Mutating a minibinder against a bacterial nucleotidyl transferase domain

The target is a bacterial polymerase nucleotidyl transferase domain-containing protein.

Target sequence: MGTKHQIFPTKELLDQNRSEIREICRRYAVHSLRLFGSIALGKGHRDSDIDILVRFKRPVGFFHLVRLERELSKLLGVTVDLVTEKSLSPYIRTQVMASSRVLYESA

Starting binder sequence: SEEEEEEIAEAVEEVKEVGRKYFRNKEFAREIAKKMNKLAKRYRAAKDNPEELEKVEREIKQVVRRVLDVLDQ

Predicted complex (target, then binder):
Amino acid sequence: MGTKHQIFPTKELLDQNRSEIREICRRYAVHSLRLFGSIALGKGHRDSDIDILVRFKRPVGFFHLVRLERELSKLLGVTVDLVTEKSLSPYIRTQVMASSRVLYESA
Amino acid sequence: SEEEEEEIAEAVEEVKEVGRKYFRNKEFAREIAKKMNKLAKRYRAAKDNPEELEKVEREIKQVVRRVLDVLDQ
Repeated sequence: MGTKHQIFPTKELLDQNRSEIREICRRYAVHSLRLFGSIALGKGHRDSDIDILVRFKRPVGFFHLVRLERELSKLLGVTVDLVTEKSLSPYIRTQVMASSRVLYESA
Repeated sequence: SEEEEEEIAEAVEEVKEVGRKYFRNKEFAREIAKKMNKLAKRYRAAKDNPEELEKVEREIKQVVRRVLDVLDQ
């Protein structure tokens, strides 16, 4: 057996789980997910959260948001931090959108 | 924004109602309600401070996570 590599929160982890992420997103009425923050910038480490900007197809409450966050974290085995576009300050929102990458977008 | 303030107010009432309706542990329910009331006050006071608004919303998520941990046991 070859050398094992430690797996930590990376873009590759997200790519490996894309089908399951899409299934979860459909169940939670997600319009789009965008990766941002340290993982998106290639600066993540073992204990990094995966920062994701979410847009929903309809208004949702905090319980809906947190349930989605928990399902994604459970799937990936790492902490996912979901934020909505409205929760970001205008300055940070601009920076997030400029540096983010799409993980999922509904048809 | 006014929509965000309404969303926070609705979230506060939702969390308090869940605590009242579903928790047999009334002390935990009161703790949750007290914390949510404090967060609502902080949110209203932070209208002109985007960093504080984000911090309050993050704390609301933490409270909701605690509530879900209890409910999903």

All structures here are computed, and the effect of each mutation is inferred from the predicted interface rather than measured.

1. Problem: How does the starting binder fare with E3W+V18I in helix 1 and K61E in helix 3? Solution: The mutant is predicted to bind far worse, with no reliable placement on the target. Binder K61 normally lies against target F62, L65 and V66, forms salt bridges with E69 and D81, and hydrogen-bonds to the L82 backbone. Glutamate would plausibly be repelled by those acids. Binder V18 touches target F63 and E3 has no lasting contact, but their mutations may also contribute. The starting design remains the incumbent, the best so far.

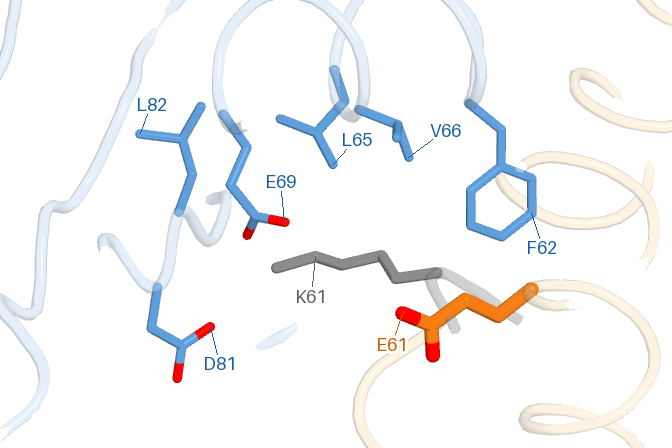
K61E beside target F62, E69 and D81, with the old side chain gray, the new one orange and target residues blue. Dashes in these pictures mark polar contacts in a single prediction; the discussion ignores those that don't recur across predictions.

2. Problem: What follows from E3R+E14F in helix 1 with E54L in helix 3? Solution: Predicted binding is about the same. Binder R3 reaches target P59, F14 meets F63 as the glutamate did, and L54 rests against V83 and S87, where E54 only grazed S87 and L88. Binder Y43 and E57 also pick up contacts. The added contacts bring no net benefit, and the incumbent stands.

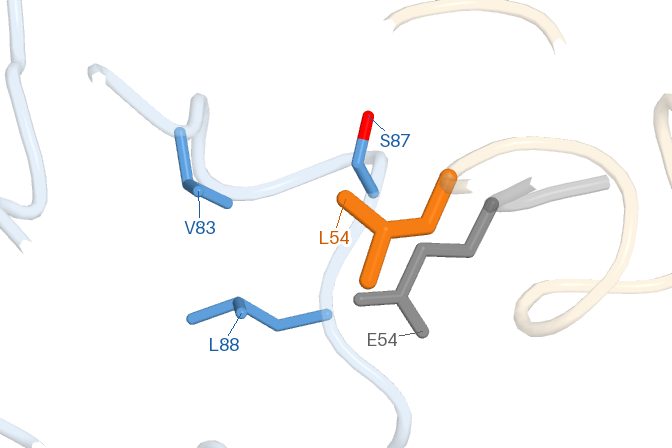
E54L with target V83, S87 and L88.

3. Problem: What does K61L do on its own? Solution: It is computed to be unfavorable and leaves the binding pose uncertain. Leucine could suit the hydrophobic target residues F62, L65 and V66, but it cannot pair with E69 and D81 or donate a side-chain hydrogen bond to L82. The lysine's charged tip therefore seems to matter, and K61 stays.

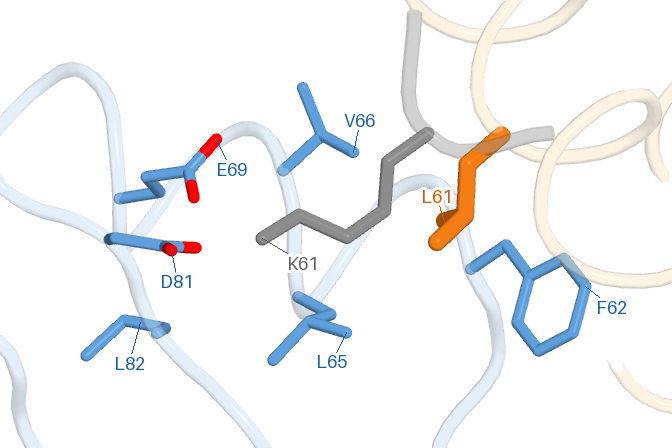
K61L among target F62, L65, V66, E69, D81 and L82.

4. Problem: How does E7S, in helix 1, fare alongside K61E? Solution: This is a large predicted loss, again without a dependable pose. Binder E7 only brushes target V60 and K86, so the charge reversal beside target E69 and D81 is the likelier cause. Both mutants carrying K61E fare worse than K61L, which fits repulsion, although neither isolates it. The incumbent is unchanged.

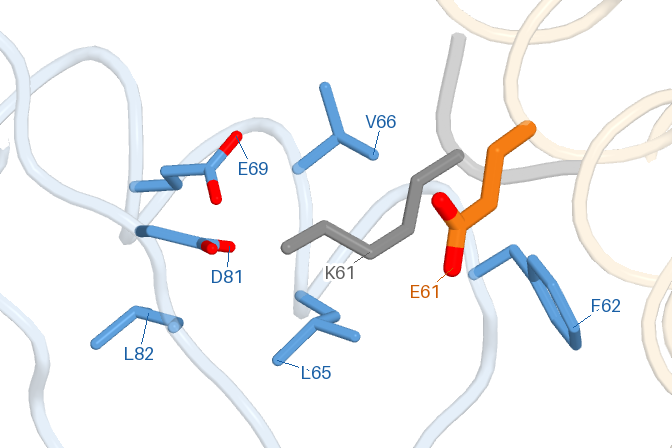
K61E near target E69, D81 and L82.

5. Problem: Does R65S, in helix 3, change anything? Solution: The prediction is essentially level. Binder R65 leans on target V66 and forms a salt bridge with E69, while S65 instead hydrogen-bonds to target R70, including through the backbone. One polar interaction may simply offset the other. The mutation is not carried forward.

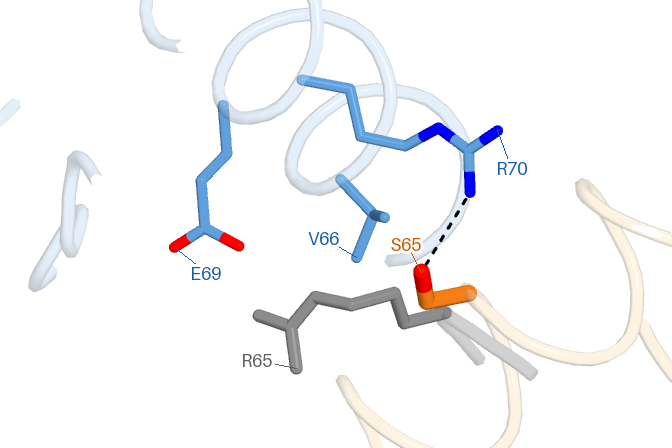
R65S with target V66, E69 and R70.

6. Problem: What is the effect of E4Q in helix 1 with V64A in helix 3? Solution: The mutant is predicted to bind better and becomes the incumbent. Binder E4 hardly reached target K86, whereas Q4 lies along S87, L88 and S89 and hydrogen-bonds to the S87 backbone. Binder A64 keeps the valine's contacts with target F62 and F63, though not V66 in this model. Elsewhere, binder E3 gains a salt bridge with target R93, while binder I8 leaves F62. A smaller residue at 64 may let the binder settle differently, but either mutation could be responsible.

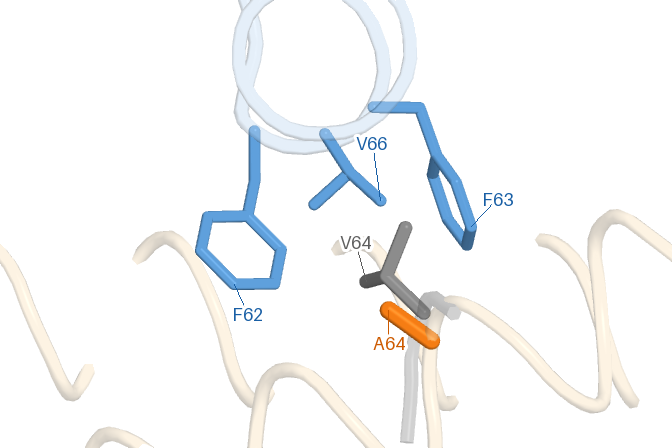
V64A facing target F62, F63 and V66.

7. Problem: How does V67I, in helix 3, compare with the new incumbent? Solution: It gives a predicted gain and is kept. Both valine and isoleucine touch target F63, so the contact partner does not change. Isoleucine's extra carbon probably covers the aromatic ring more fully.

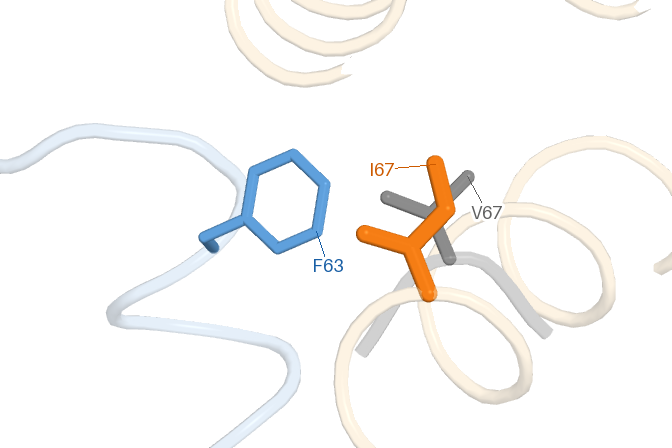
V67I next to target F63.

8. Problem: What happens with A64V+I67V+D69Y, all in helix 3? Solution: The combination is computed to be strongly unfavorable. The restored valines meet the same target residues as the incumbent's A64 and I67, but binder Y69 only skims target R70, with which D69 formed a salt bridge. Binder E3 also loses target R93, and Q4 loses S87. Undoing earlier substitutions and removing a charge pair could both be costly, and their shares cannot be separated. The incumbent holds.

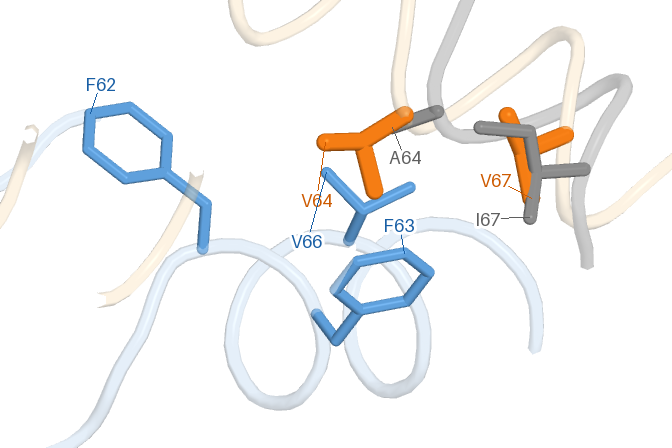
A64V and I67V with target F62, F63 and V66.

9. Problem: How do E14R+V15A in helix 1 and E57D in helix 3 fare together? Solution: The mutant is predicted to bind much worse, and its position on the target is unresolved. In the incumbent, binder E14 lies against target G61, F62 and F63 and hydrogen-bonds to the backbone of both phenylalanines, while V15 touches their side chains. Arginine cannot accept hydrogen bonds as a carboxylate does, and alanine offers less hydrophobic surface. Binder E57 only grazes target S87, so the helix 1 mutations are the likelier culprits. None is kept.

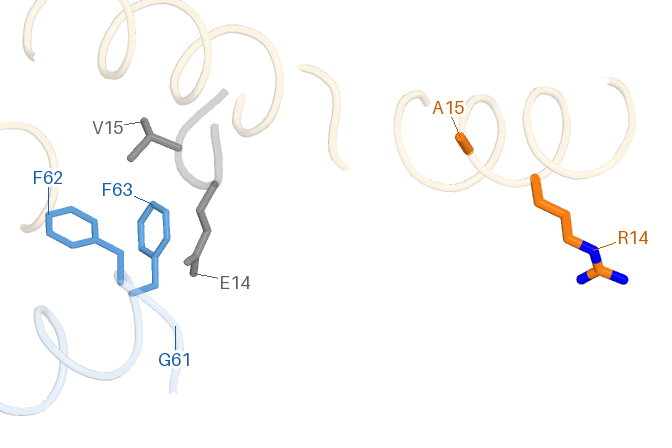
E14R and V15A beside target G61, F62 and F63, with the mutant laid onto the earlier design's pose.

10. Problem: What comes of R65I? Solution: Predicted binding hardly moves. Binder R65 gives up its salt bridge with target E69, and isoleucine makes only glancing contact with V66. That salt bridge appears dispensable, perhaps because binder K61 also pairs with E69. The incumbent stays.

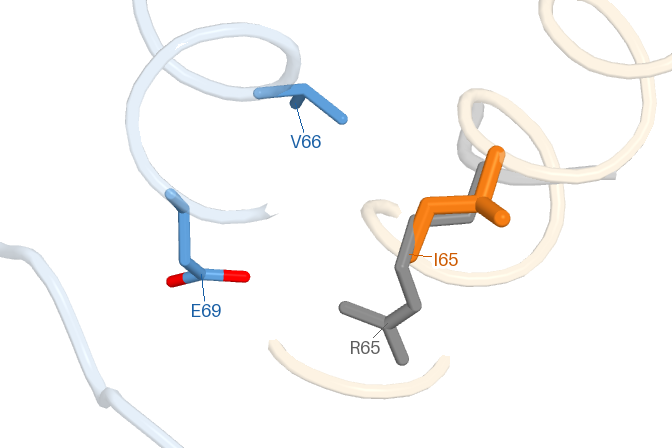
R65I near target V66 and E69.

11. Problem: What does L68N do near the end of helix 3? Solution: A large predicted loss results, with no trustworthy pose. Binder L68 nestles among target F63, V66, R67 and R70. Asparagine is similar in size but polar, so it probably suits neither the hydrophobic pair nor the arginines' aliphatic stems. Leucine is retained.

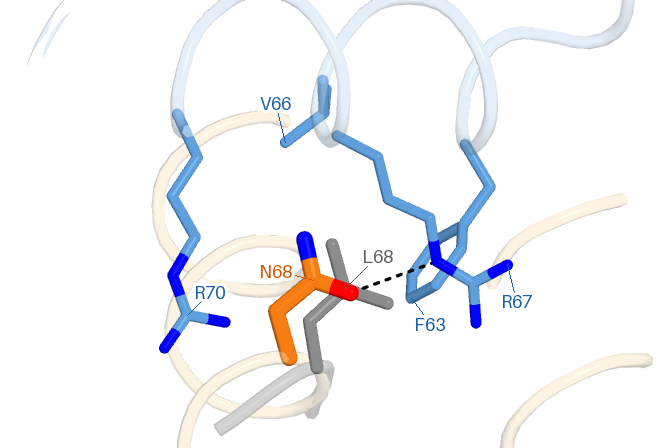
L68N among target F63, V66, R67 and R70.

12. Problem: How does the binder respond to A64E? Solution: It is predicted to bind far worse and cannot be placed with confidence. In the incumbent, binder A64 faces target F62, F63 and V66. Glutamate would push a larger, charged group into this hydrophobic patch, likely paying for both crowding and lost water. The mutation is dropped.

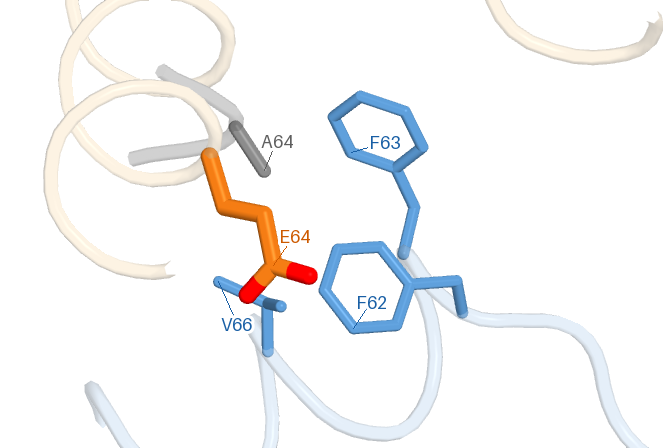
A64E facing target F62, F63 and V66, with the mutant laid onto the earlier design's pose.

13. Problem: What about A64M at the same site? Solution: This too is computed to be highly unfavorable, so A64 remains. Binder M64 touches target F62 and F63 but loses V66. Farther away, binder E3 parts from target R93 and Q4 from S87, as happened in the mutant containing A64V. Since methionine is hydrophobic, the likely trouble is bulk that shifts the binder and loosens the start of helix 1.

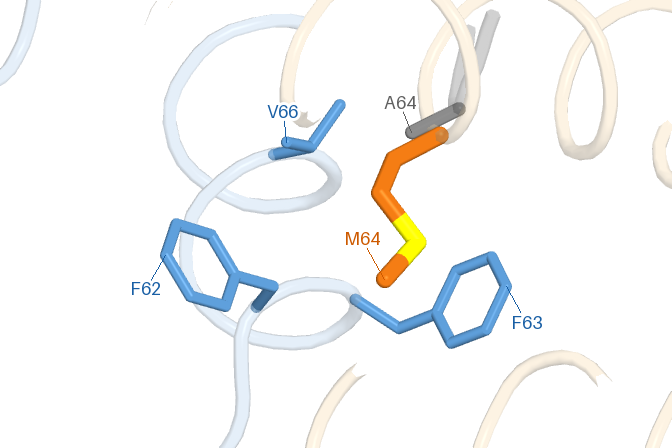
A64M with target F62, F63 and V66.

14. Problem: How does R65S fare now that the incumbent carries E4Q+V64A+V67I? Solution: This time it is a predicted gain, and the mutant takes over as incumbent. As before, the binder exchanges a salt bridge with target E69 for hydrogen bonds to R70. Here R65 had no steady contact with target V66 to surrender, which may tip the balance. The neutral result for R65I suggests that serine contributes something beyond removing arginine, and the earlier R65S result shows that its value depends on the surrounding sequence.

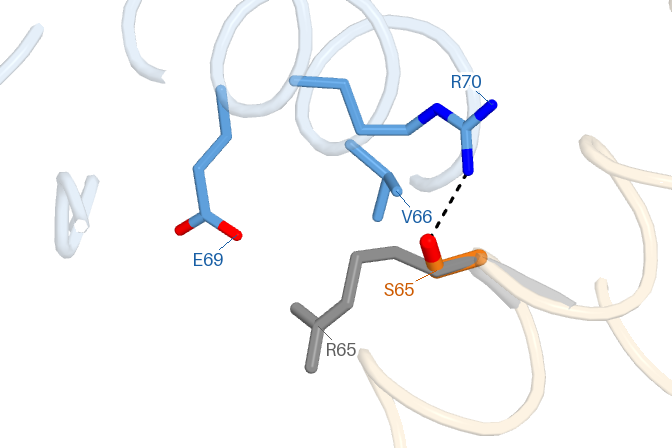
R65S beside target V66, E69 and R70.

15. Problem: What is the effect of Y43H, in helix 2? Solution: The mutant is predicted to bind much worse and is set aside. Neither the binder's tyrosine nor the histidine has a lasting contact with the target, so the contacts do not explain this. Tyrosine may help hold the binder's own helices in place.

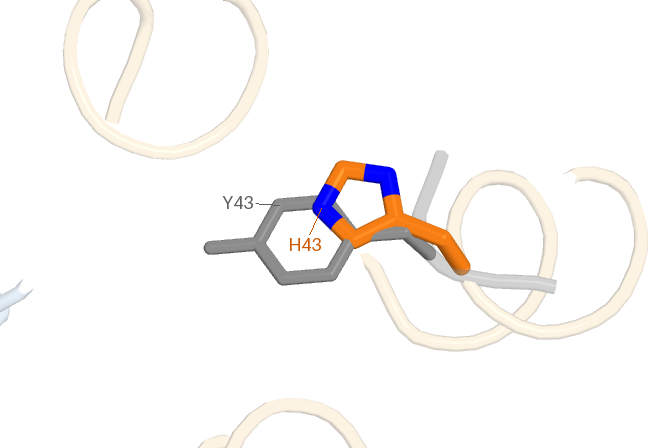
Y43H, with no target residue close enough to be drawn.

16. Problem: What follows from N49D in a loop with E54H+E57F in helix 3? Solution: The set is computed to be favorable and gives a new incumbent. Binder H54 hydrogen-bonds to target D81 and touches V83, where E54 made no steady contact. Binder F57 spans target F62, L65 and S87, where E57 only brushed S87. Binder position 49 stays clear of the target. Binder R58 also gains a salt bridge with the target's D49, and Q4 a backbone hydrogen bond with K86. Replacing acids near an acidic and hydrophobic surface makes chemical sense, but no single mutation can take the credit.

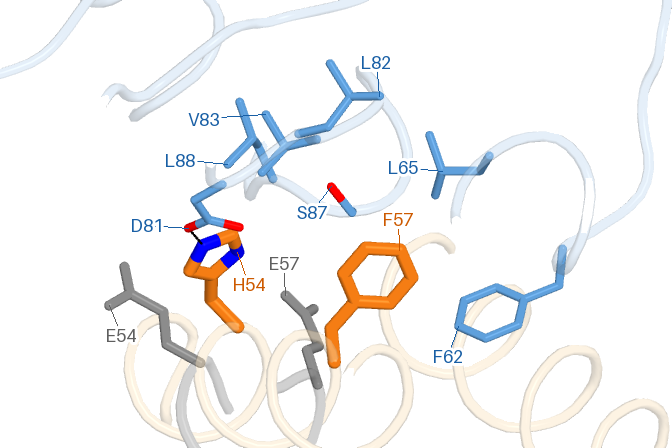
E57F and E54H with target F62, L65, D81, V83 and S87.

17. Problem: What does S1E do at the binder's N-terminus? Solution: It brings a large predicted loss. Binder S1 sits against target P90, which glutamate scarcely reaches. A small residue may fit better here, though so modest a contact change does not fully account for the result. Serine stays.

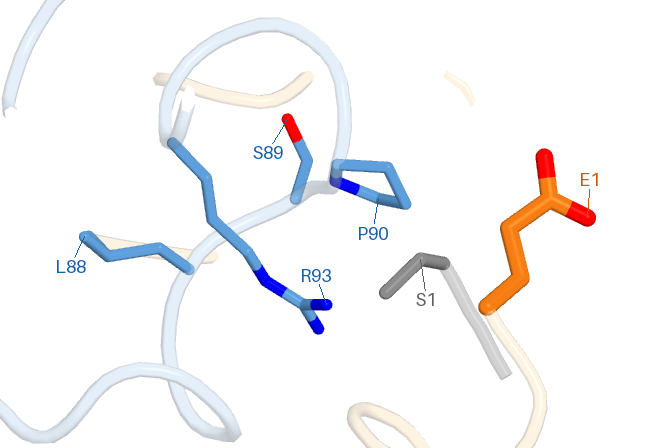
S1E near target L88, S89, P90 and R93.

18. Problem: How does A64F compare with the incumbent? Solution: It is predicted to bind worse and is not adopted. Binder F64 meets target F62, F63 and V66, as alanine does, and some contacts appear elsewhere. However, binder S1 loses target P90, and Q4 loses its hydrogen bonds with K86 and S87. Extra bulk again seems to disturb helix 1. The loss is milder than for A64M, on a different incumbent, so size alone may not set the cost.

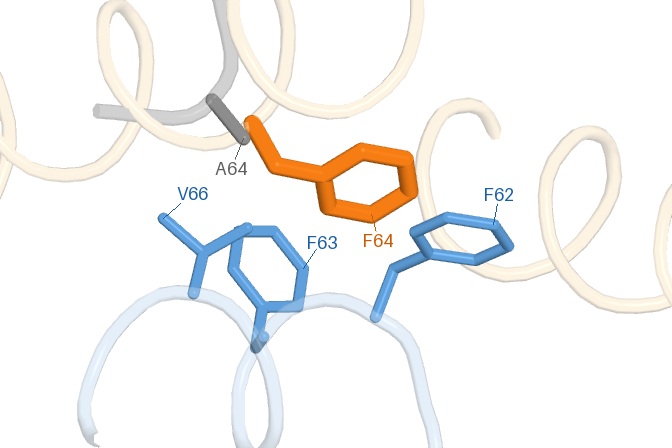
A64F against target F62, F63 and V66.

The best design overall is mutant 16, which carries E4Q+N49D+E54H+E57F+V64A+R65S+V67I and is predicted to bind far better than the start, with a confidently modelled interface.

Final binder sequence: SEEQEEEIAEAVEEVKEVGRKYFRNKEFAREIAKKMNKLAKRYRAAKDDPEELHKVFREIKQVASRILDVLDQ

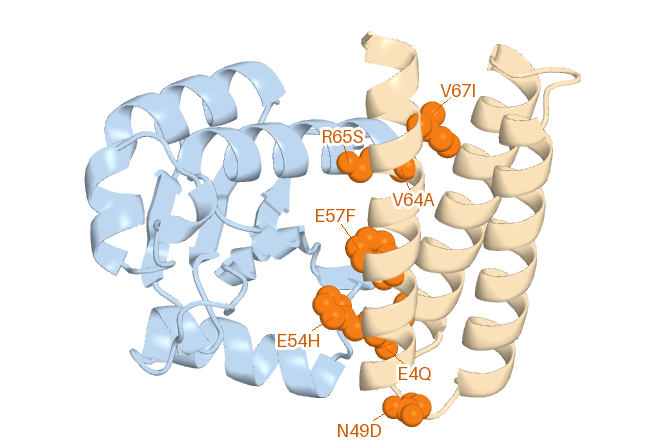
The whole final complex, with the target pale blue, the binder pale orange and side chains that differ from the start as orange spheres.

The predictions favor a binder that covers the target's F62, F63 and V66 with closely fitted hydrophobic side chains. Binder A11, V15, V18, F57, I60, A64, I67 and L68 provide that cover. Position 64 does best with alanine, 67 prefers isoleucine to valine, and 68 prefers leucine to polar asparagine.

Around this patch, the predictions favor matched polar partners. Binder K61 pairs with target E69 and D81, and H54 and R58 also engage D81. Binder S65 and D69 meet target R70, D72 meets R67, and E14 accepts hydrogen bonds from the F62 and F63 backbone. At the start of helix 1, binder S1, E3 and Q4 hold the target stretch from K86 to R93, though several of these polar roles are never tested alone.

The computed results argue against bulk or charge at binder position 64, removing the positive charge at 61, glutamate at 1, and histidine in place of Y43, even though that residue makes no steady contact with the target.